# Side-chain replacements in a minibinder against a Chlamydiota anti-sigma factor antagonist

Target sequence: MGVGLRIELEEVEQRVILRIDGRIDAASAPILDRKINSLIDEQHTHLILDFTRTDYLSSAGMRVLLSAIKKLKPQKGGVVLFGASEEVLEVIRMAGFDKIFRIYSSEKEALQHQSPSK

Starting binder sequence: NSEESEEELSEEEERERAKEKVLNALRKILRRLMKRAREGSEEIREEIEDLKGMIIDVEELFQ

All structures and outcomes described here were predicted by modelling, and none was checked by experiment.

## D57->N

In the binder's second helix, D57 lay against the target's L66 and formed a salt bridge with its K70. D57->N was predicted to weaken binding, so the starting sequence remained the working design. The mutant could not be placed reliably, leaving it unclear whether the lost charge was responsible.

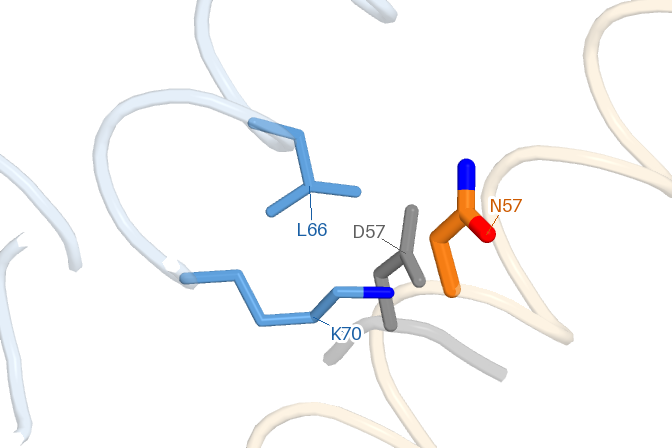
D57->N beside target L66 and K70, with the old side chain gray, the new one orange and target residues blue. Throughout, dashed lines are the polar contacts of just the one model drawn; the text follows the consensus of the predictions, so the two can differ.

## L51->S and F62->W

Also in the second helix, L51 grazed the target's S59, while F62 rested on its I100. The calculation disfavored L51->S with F62->W and gave no dependable binding arrangement. Either the smaller, polar serine or the bulkier tryptophan could have disturbed the packing.

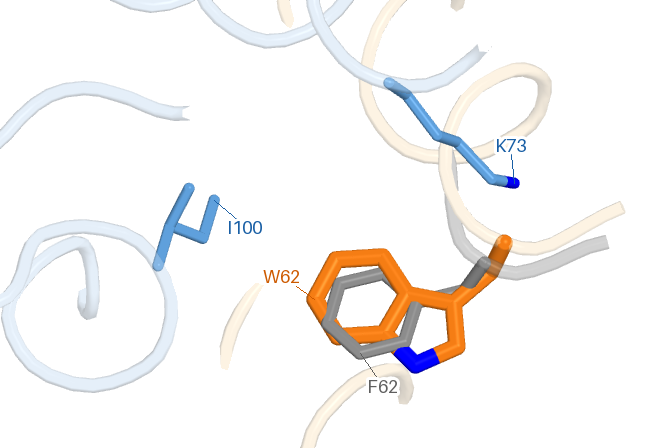
F62->W with target K73 and I100.

## A18->I

A18, in the first helix, only just reached the target's K99. With A18->I, predicted affinity increased, and the mutant became the working design. Isoleucine lay against K99, and the binder's K21 was no longer close to that like charge. Nonpolar contact with the lysine's hydrocarbon stem and reduced repulsion may both have helped.

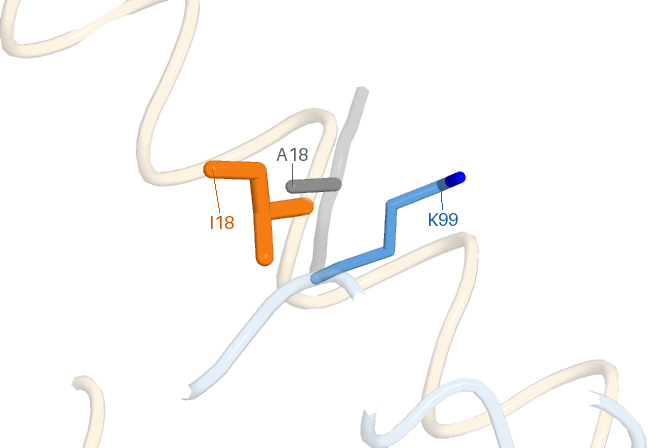
A18->I with target K99.

## L51->M and M54->R

L51 had little contact with the target, whereas its neighbor M54 nestled among target S59, M62, R63, L66 and F97. Together, L51->M and M54->R were computed to be strongly unfavorable. No reliable complex emerged. Arginine plausibly suited this largely nonpolar patch poorly, especially beside the positive R63, although its effect was not isolated.

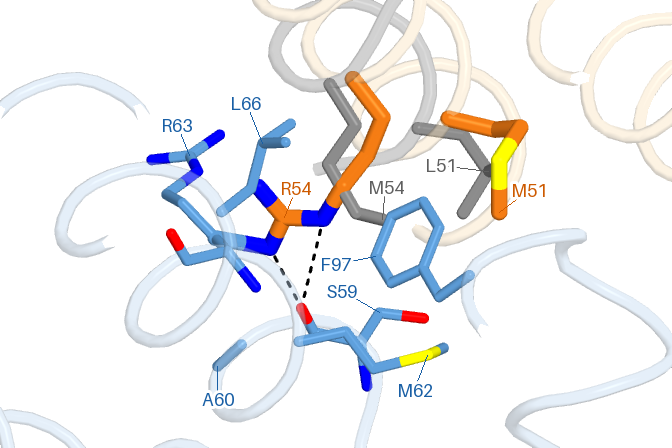
M54->R and L51->M with target S59, A60, M62, R63, L66 and F97.

## L61->I

Near the end of the second helix, L61 touched target I69, K70 and K73, with a backbone hydrogen bond to K73. L61->I left predicted affinity essentially unchanged and was not retained. Isoleucine kept the hydrogen bond and traded packing against K73 for contact with target L66, apparently an even exchange.

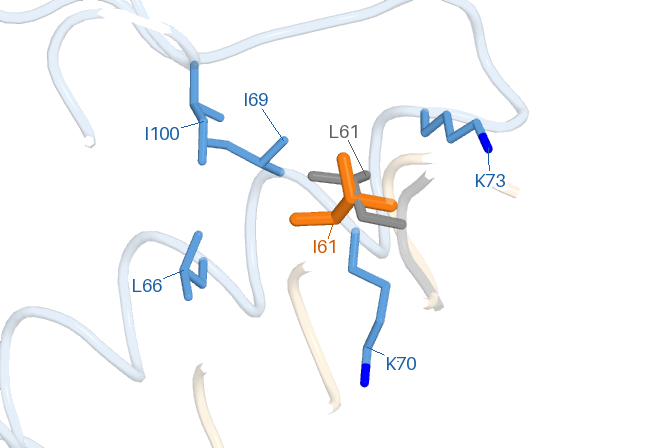
L61->I with target L66, I69, K70, K73 and I100.

## E47->K and E60->V

In the second helix, E47 brushed the target's S59 and E60 made a salt bridge with its K70. E47->K with E60->V was predicted to weaken binding. The new lysine remained peripheral, valine touched K70 without pairing with its charge, and the binder's L61 lost its backbone hydrogen bond to target K73. Those losses may explain the result, as may a more positive binder facing a basic surface.

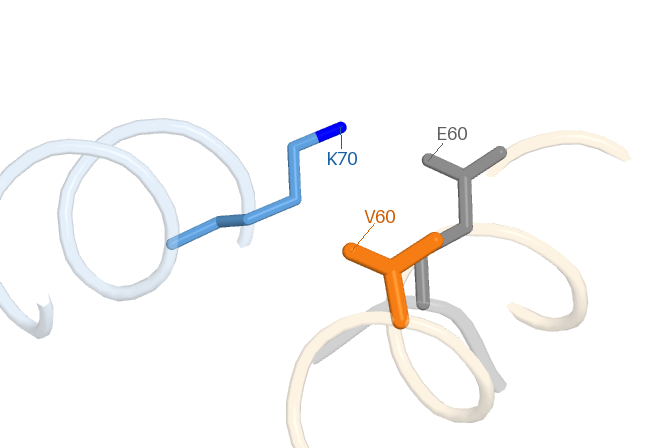
E60->V with target K70.

## L51->F and M54->F

This mutant combined L51->F, at the edge of the interface by target S59, with M54->F, in the patch around target M62, L66 and F97. It was strongly disfavored by the calculation, and its placement was uncertain. A rigid ring may not fit where flexible methionine did, or the neighboring rings may have crowded each other.

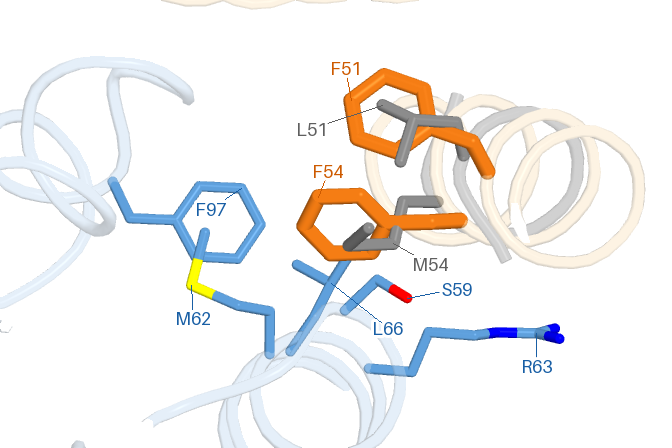
M54->F and L51->F, superimposed on the working design's pose, with target S59, M62, R63, L66 and F97.

## L26->F and D50->M

L26 in the first helix contacted target A95 and F97. D50 in the second made hydrogen bonds to target S59 and the A60 backbone, plus a salt bridge with R63. Predicted affinity fell sharply with L26->F and D50->M, and no trustworthy pose was found. Methionine could not reproduce that polar network, and phenylalanine may have added crowding.

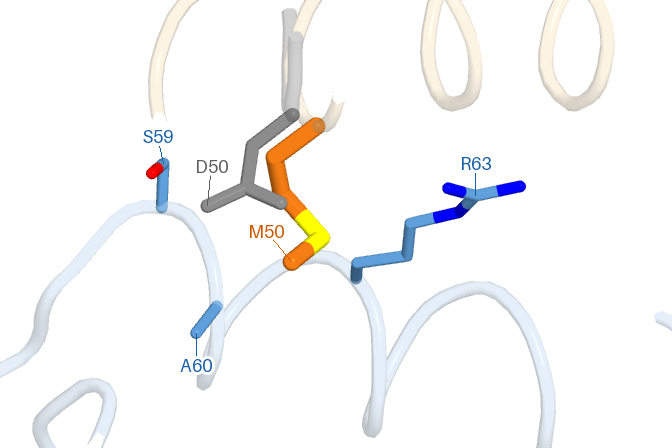
D50->M with target S59, A60 and R63.

## I18->W and A25->I

Along the first helix, I18 lay against the target's K99 and A25 against its A95. I18->W with A25->I was predicted to weaken binding greatly. The mutant had no well-defined position on the target. Both side chains grew, and an alanine facing another alanine may leave little spare room, but neither replacement was tested alone.

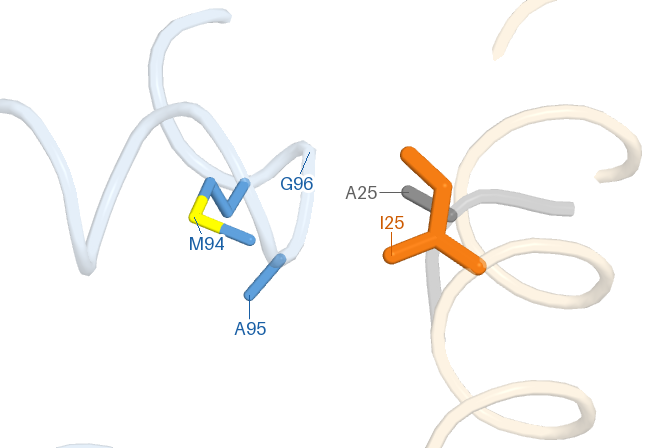
A25->I with target M94, A95 and G96.

## L26->M

L26->M altered only the leucine touching target A95 and F97. It was computed to be unfavorable. Methionine kept both partners, and the binder's V22 even gained contact with target K99, so the contacts did not explain the decline. Leucine's branched, less flexible shape may simply have fitted better.

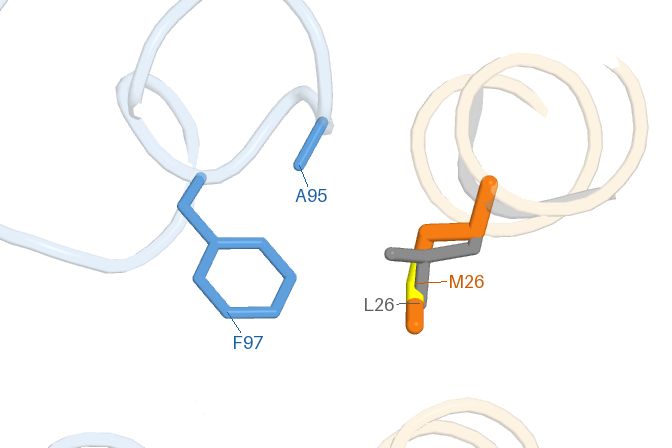
L26->M with target A95 and F97.

## G53->W and F62->Q

In the working design, second-helix residues G53 and F62 only skimmed target R63 and K73, respectively. G53->W with F62->Q decreased predicted affinity and left the binding geometry unresolved. Tryptophan may have been too bulky, or removing phenylalanine may have loosened the binder's own packing.

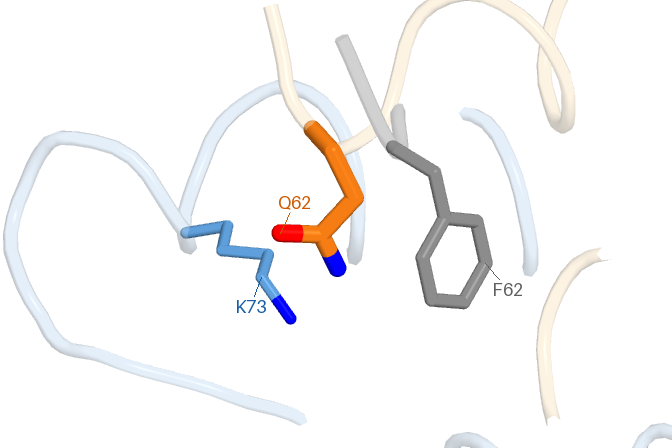
F62->Q with target K73.

## M54->R and E60->I

M54 occupied the patch beside target L66 and F97, and E60 paired with target K70. The calculation heavily disfavored M54->R with E60->I, yielding no credible pose. Arginine at position 54 had now accompanied a large predicted loss with different partners, which pointed to it, though the E60 salt bridge was also removed here.

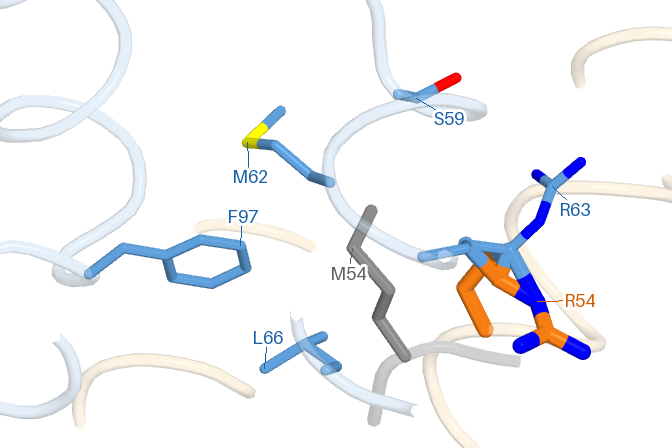
M54->R with target S59, M62, R63, L66 and F97.

## L26->I and M54->K

L26 and M54 approached the target's F97 from different helices. L26->I with M54->K was computed to be highly unfavorable, and the complex could not be modelled with confidence. Lysine, like arginine, probably brought charge where a nonpolar chain was needed. Isoleucine's different branching may have contributed.

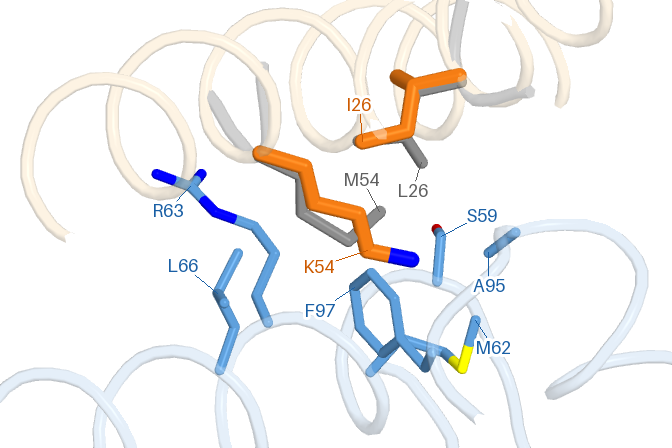
M54->K and L26->I, overlaid on the working design's pose, with target S59, M62, R63, L66, A95 and F97.

## E47->Q and G53->Q

E47 and G53 had only glancing contact with target S59 and R63, respectively. E47->Q with G53->Q was predicted to strengthen binding greatly, and both entered the working design. Q47 stayed peripheral, while Q53 lay against R63. The gain came even though the binder's K21 again approached target K99. Glutamine at 53 plausibly added contact and steadied the helix better than glycine, but the credit belonged to the pair.

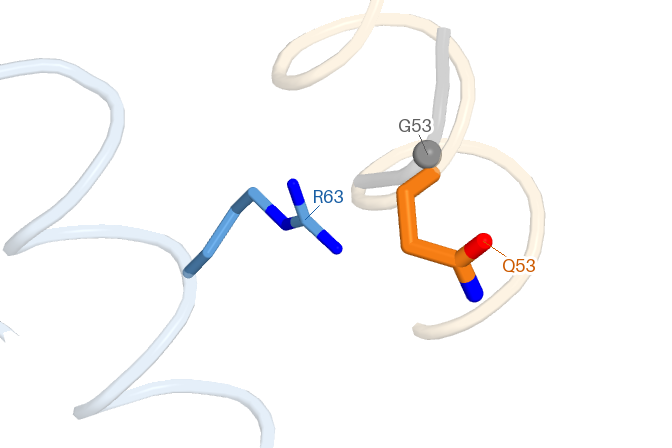
G53->Q with target R63.

## D57->T and F62->Q

D57 touched target L66 and paired with K70, while F62 grazed target K73. With D57->T and F62->Q, predicted affinity decreased steeply. Threonine kept the packing but not the salt bridge, and glutamine remained marginal. The binder's D50 also lost packing against target R63, and its L61 against target I69. These wider changes suggested a shifted helix, without showing which replacement caused it.

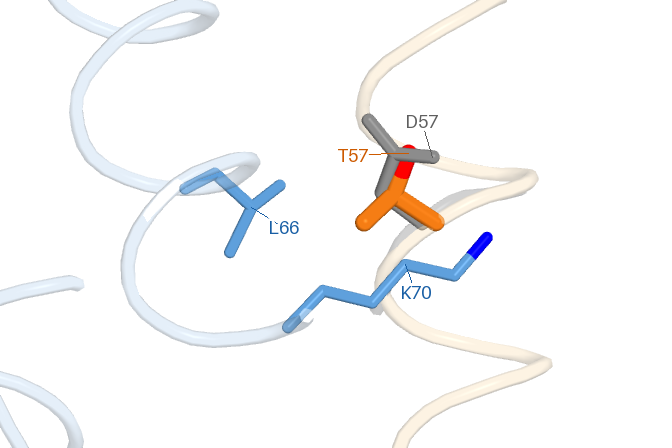
D57->T with target L66 and K70.

## L61->M and F62->E

L61 contacted target I69, K70 and K73, and adjacent F62 just reached K73. L61->M with F62->E was predicted to weaken binding substantially. Methionine retained only the K70 contact and lost the backbone hydrogen bond to K73, while glutamate formed no salt bridge. This end of the helix probably sat less snugly.

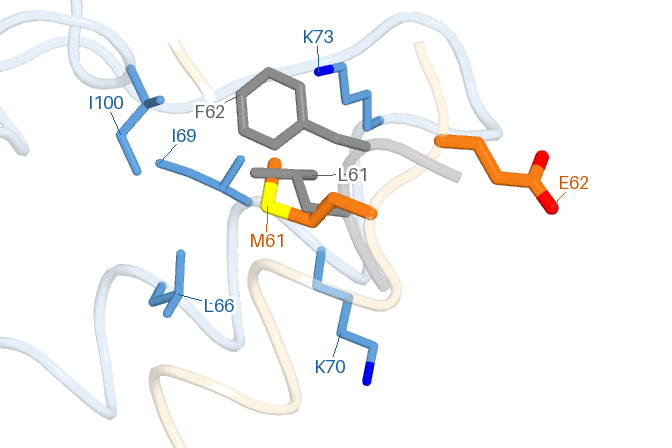
L61->M and F62->E with target L66, I69, K70, K73 and I100.

## D50->E and E60->R

D50 engaged target S59, A60 and R63, and E60 paired with target K70. D50->E with E60->R was strongly disfavored by the calculation, with no secure placement. Glutamate preserved the charge but may have been too long for the hydrogen bonds, while arginine would have faced a like charge at K70.

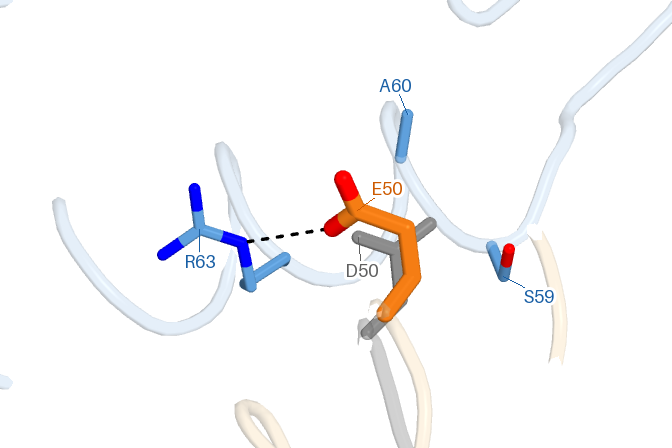
D50->E with target S59, A60 and R63.

## E14->R and L51->F

E14, in the first helix, had no lasting target contact, and L51 merely brushed target S59. E14->R with L51->F was computed to be favorable, and both joined the working design. R14 made no lasting contact either, but F51 settled against target S59 and M62. The binder's K21 moved away from target K99, and its V22 lost contact with target G96. The ring's added packing was the likelier benefit, though it was not isolated. This also cast suspicion on M54->F in the earlier mutant containing F51.

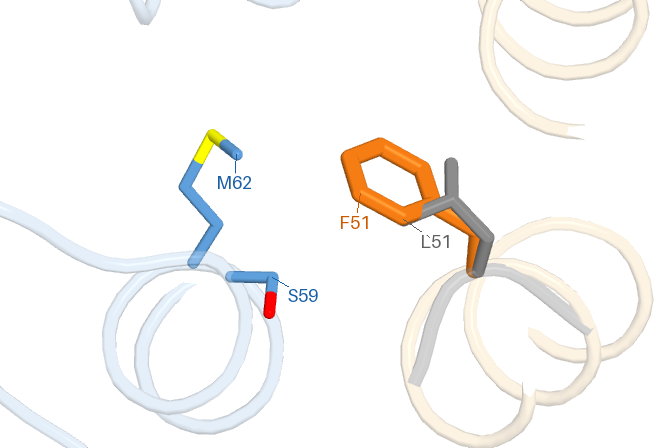
L51->F with target S59 and M62.

## D57->T

D57 still lay against target L66 and formed its salt bridge with K70. D57->T alone was computed to be about neutral and was not retained. Threonine kept both packing contacts without the salt bridge, and the binder's E60 gained packing against K70, perhaps compensating. The charge at 57 thus appeared dispensable here. That implicated F62->Q in the earlier pairing, although the working design had since changed.

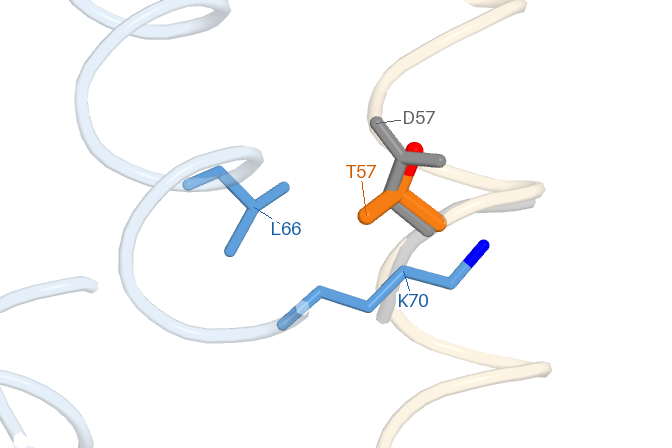
D57->T with target L66 and K70.

## The final design and what the predictions favor

The best design carried E14->R, A18->I, E47->Q, L51->F and G53->Q, and its predicted affinity was far above that of the starting binder.

Final sequence: NSEESEEELSEEERRERIKEKVLNALRKILRRLMKRAREGSEEIREQIEDFKQMIIDVEELFQ

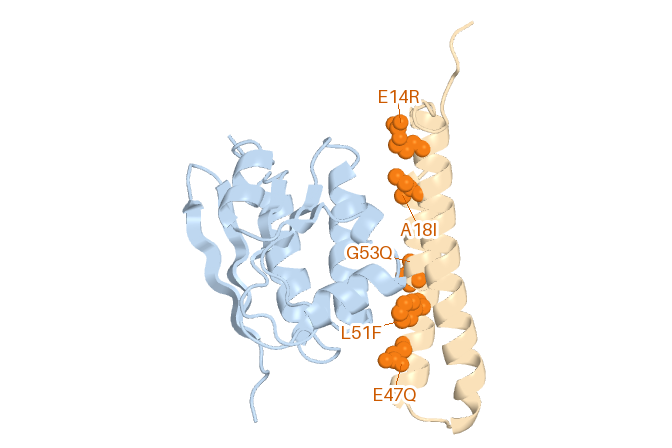
The whole final complex, with the target pale blue, the binder pale orange and side chains that differ from the start as orange spheres.

The predictions favor a nonpolar center. Binder M54 lay against target M62, L66 and F97, supported by V58 at L66, while binder V22, A25, L26 and I29 covered target M94, A95, F97 and I100. Methionine at 54 and leucine at 26 appear worth keeping, since every mutant altering either was disfavored. Charged or aromatic side chains at 54, and probably extra bulk at 25, are best avoided.

Around that center, the calculations favor acidic residues facing basic ones: a short aspartate at binder position 50 for target S59, A60 and R63, and glutamate at 60 for target K70. Position 57 accepted aspartate or, in the final background, threonine, whereas asparagine was disfavored in the starting design. Position 61 suited leucine or isoleucine against target I69. Every mutant replacing binder F62 was disfavored despite that residue's sparse contacts, though each carried another replacement.

The predicted gains came at the rim, in mutants that enlarged side chains which had scarcely reached the target: isoleucine at 18, phenylalanine at 51 and glutamine at 53. Only the first was isolated, and in the final model it was binder K21, rather than I18, that lay against target K99. Tryptophan at 18 or 53 appeared only in disfavored pairs. Overall, the predictions favor filling the rim selectively while preserving the nonpolar center and the polar network around D50.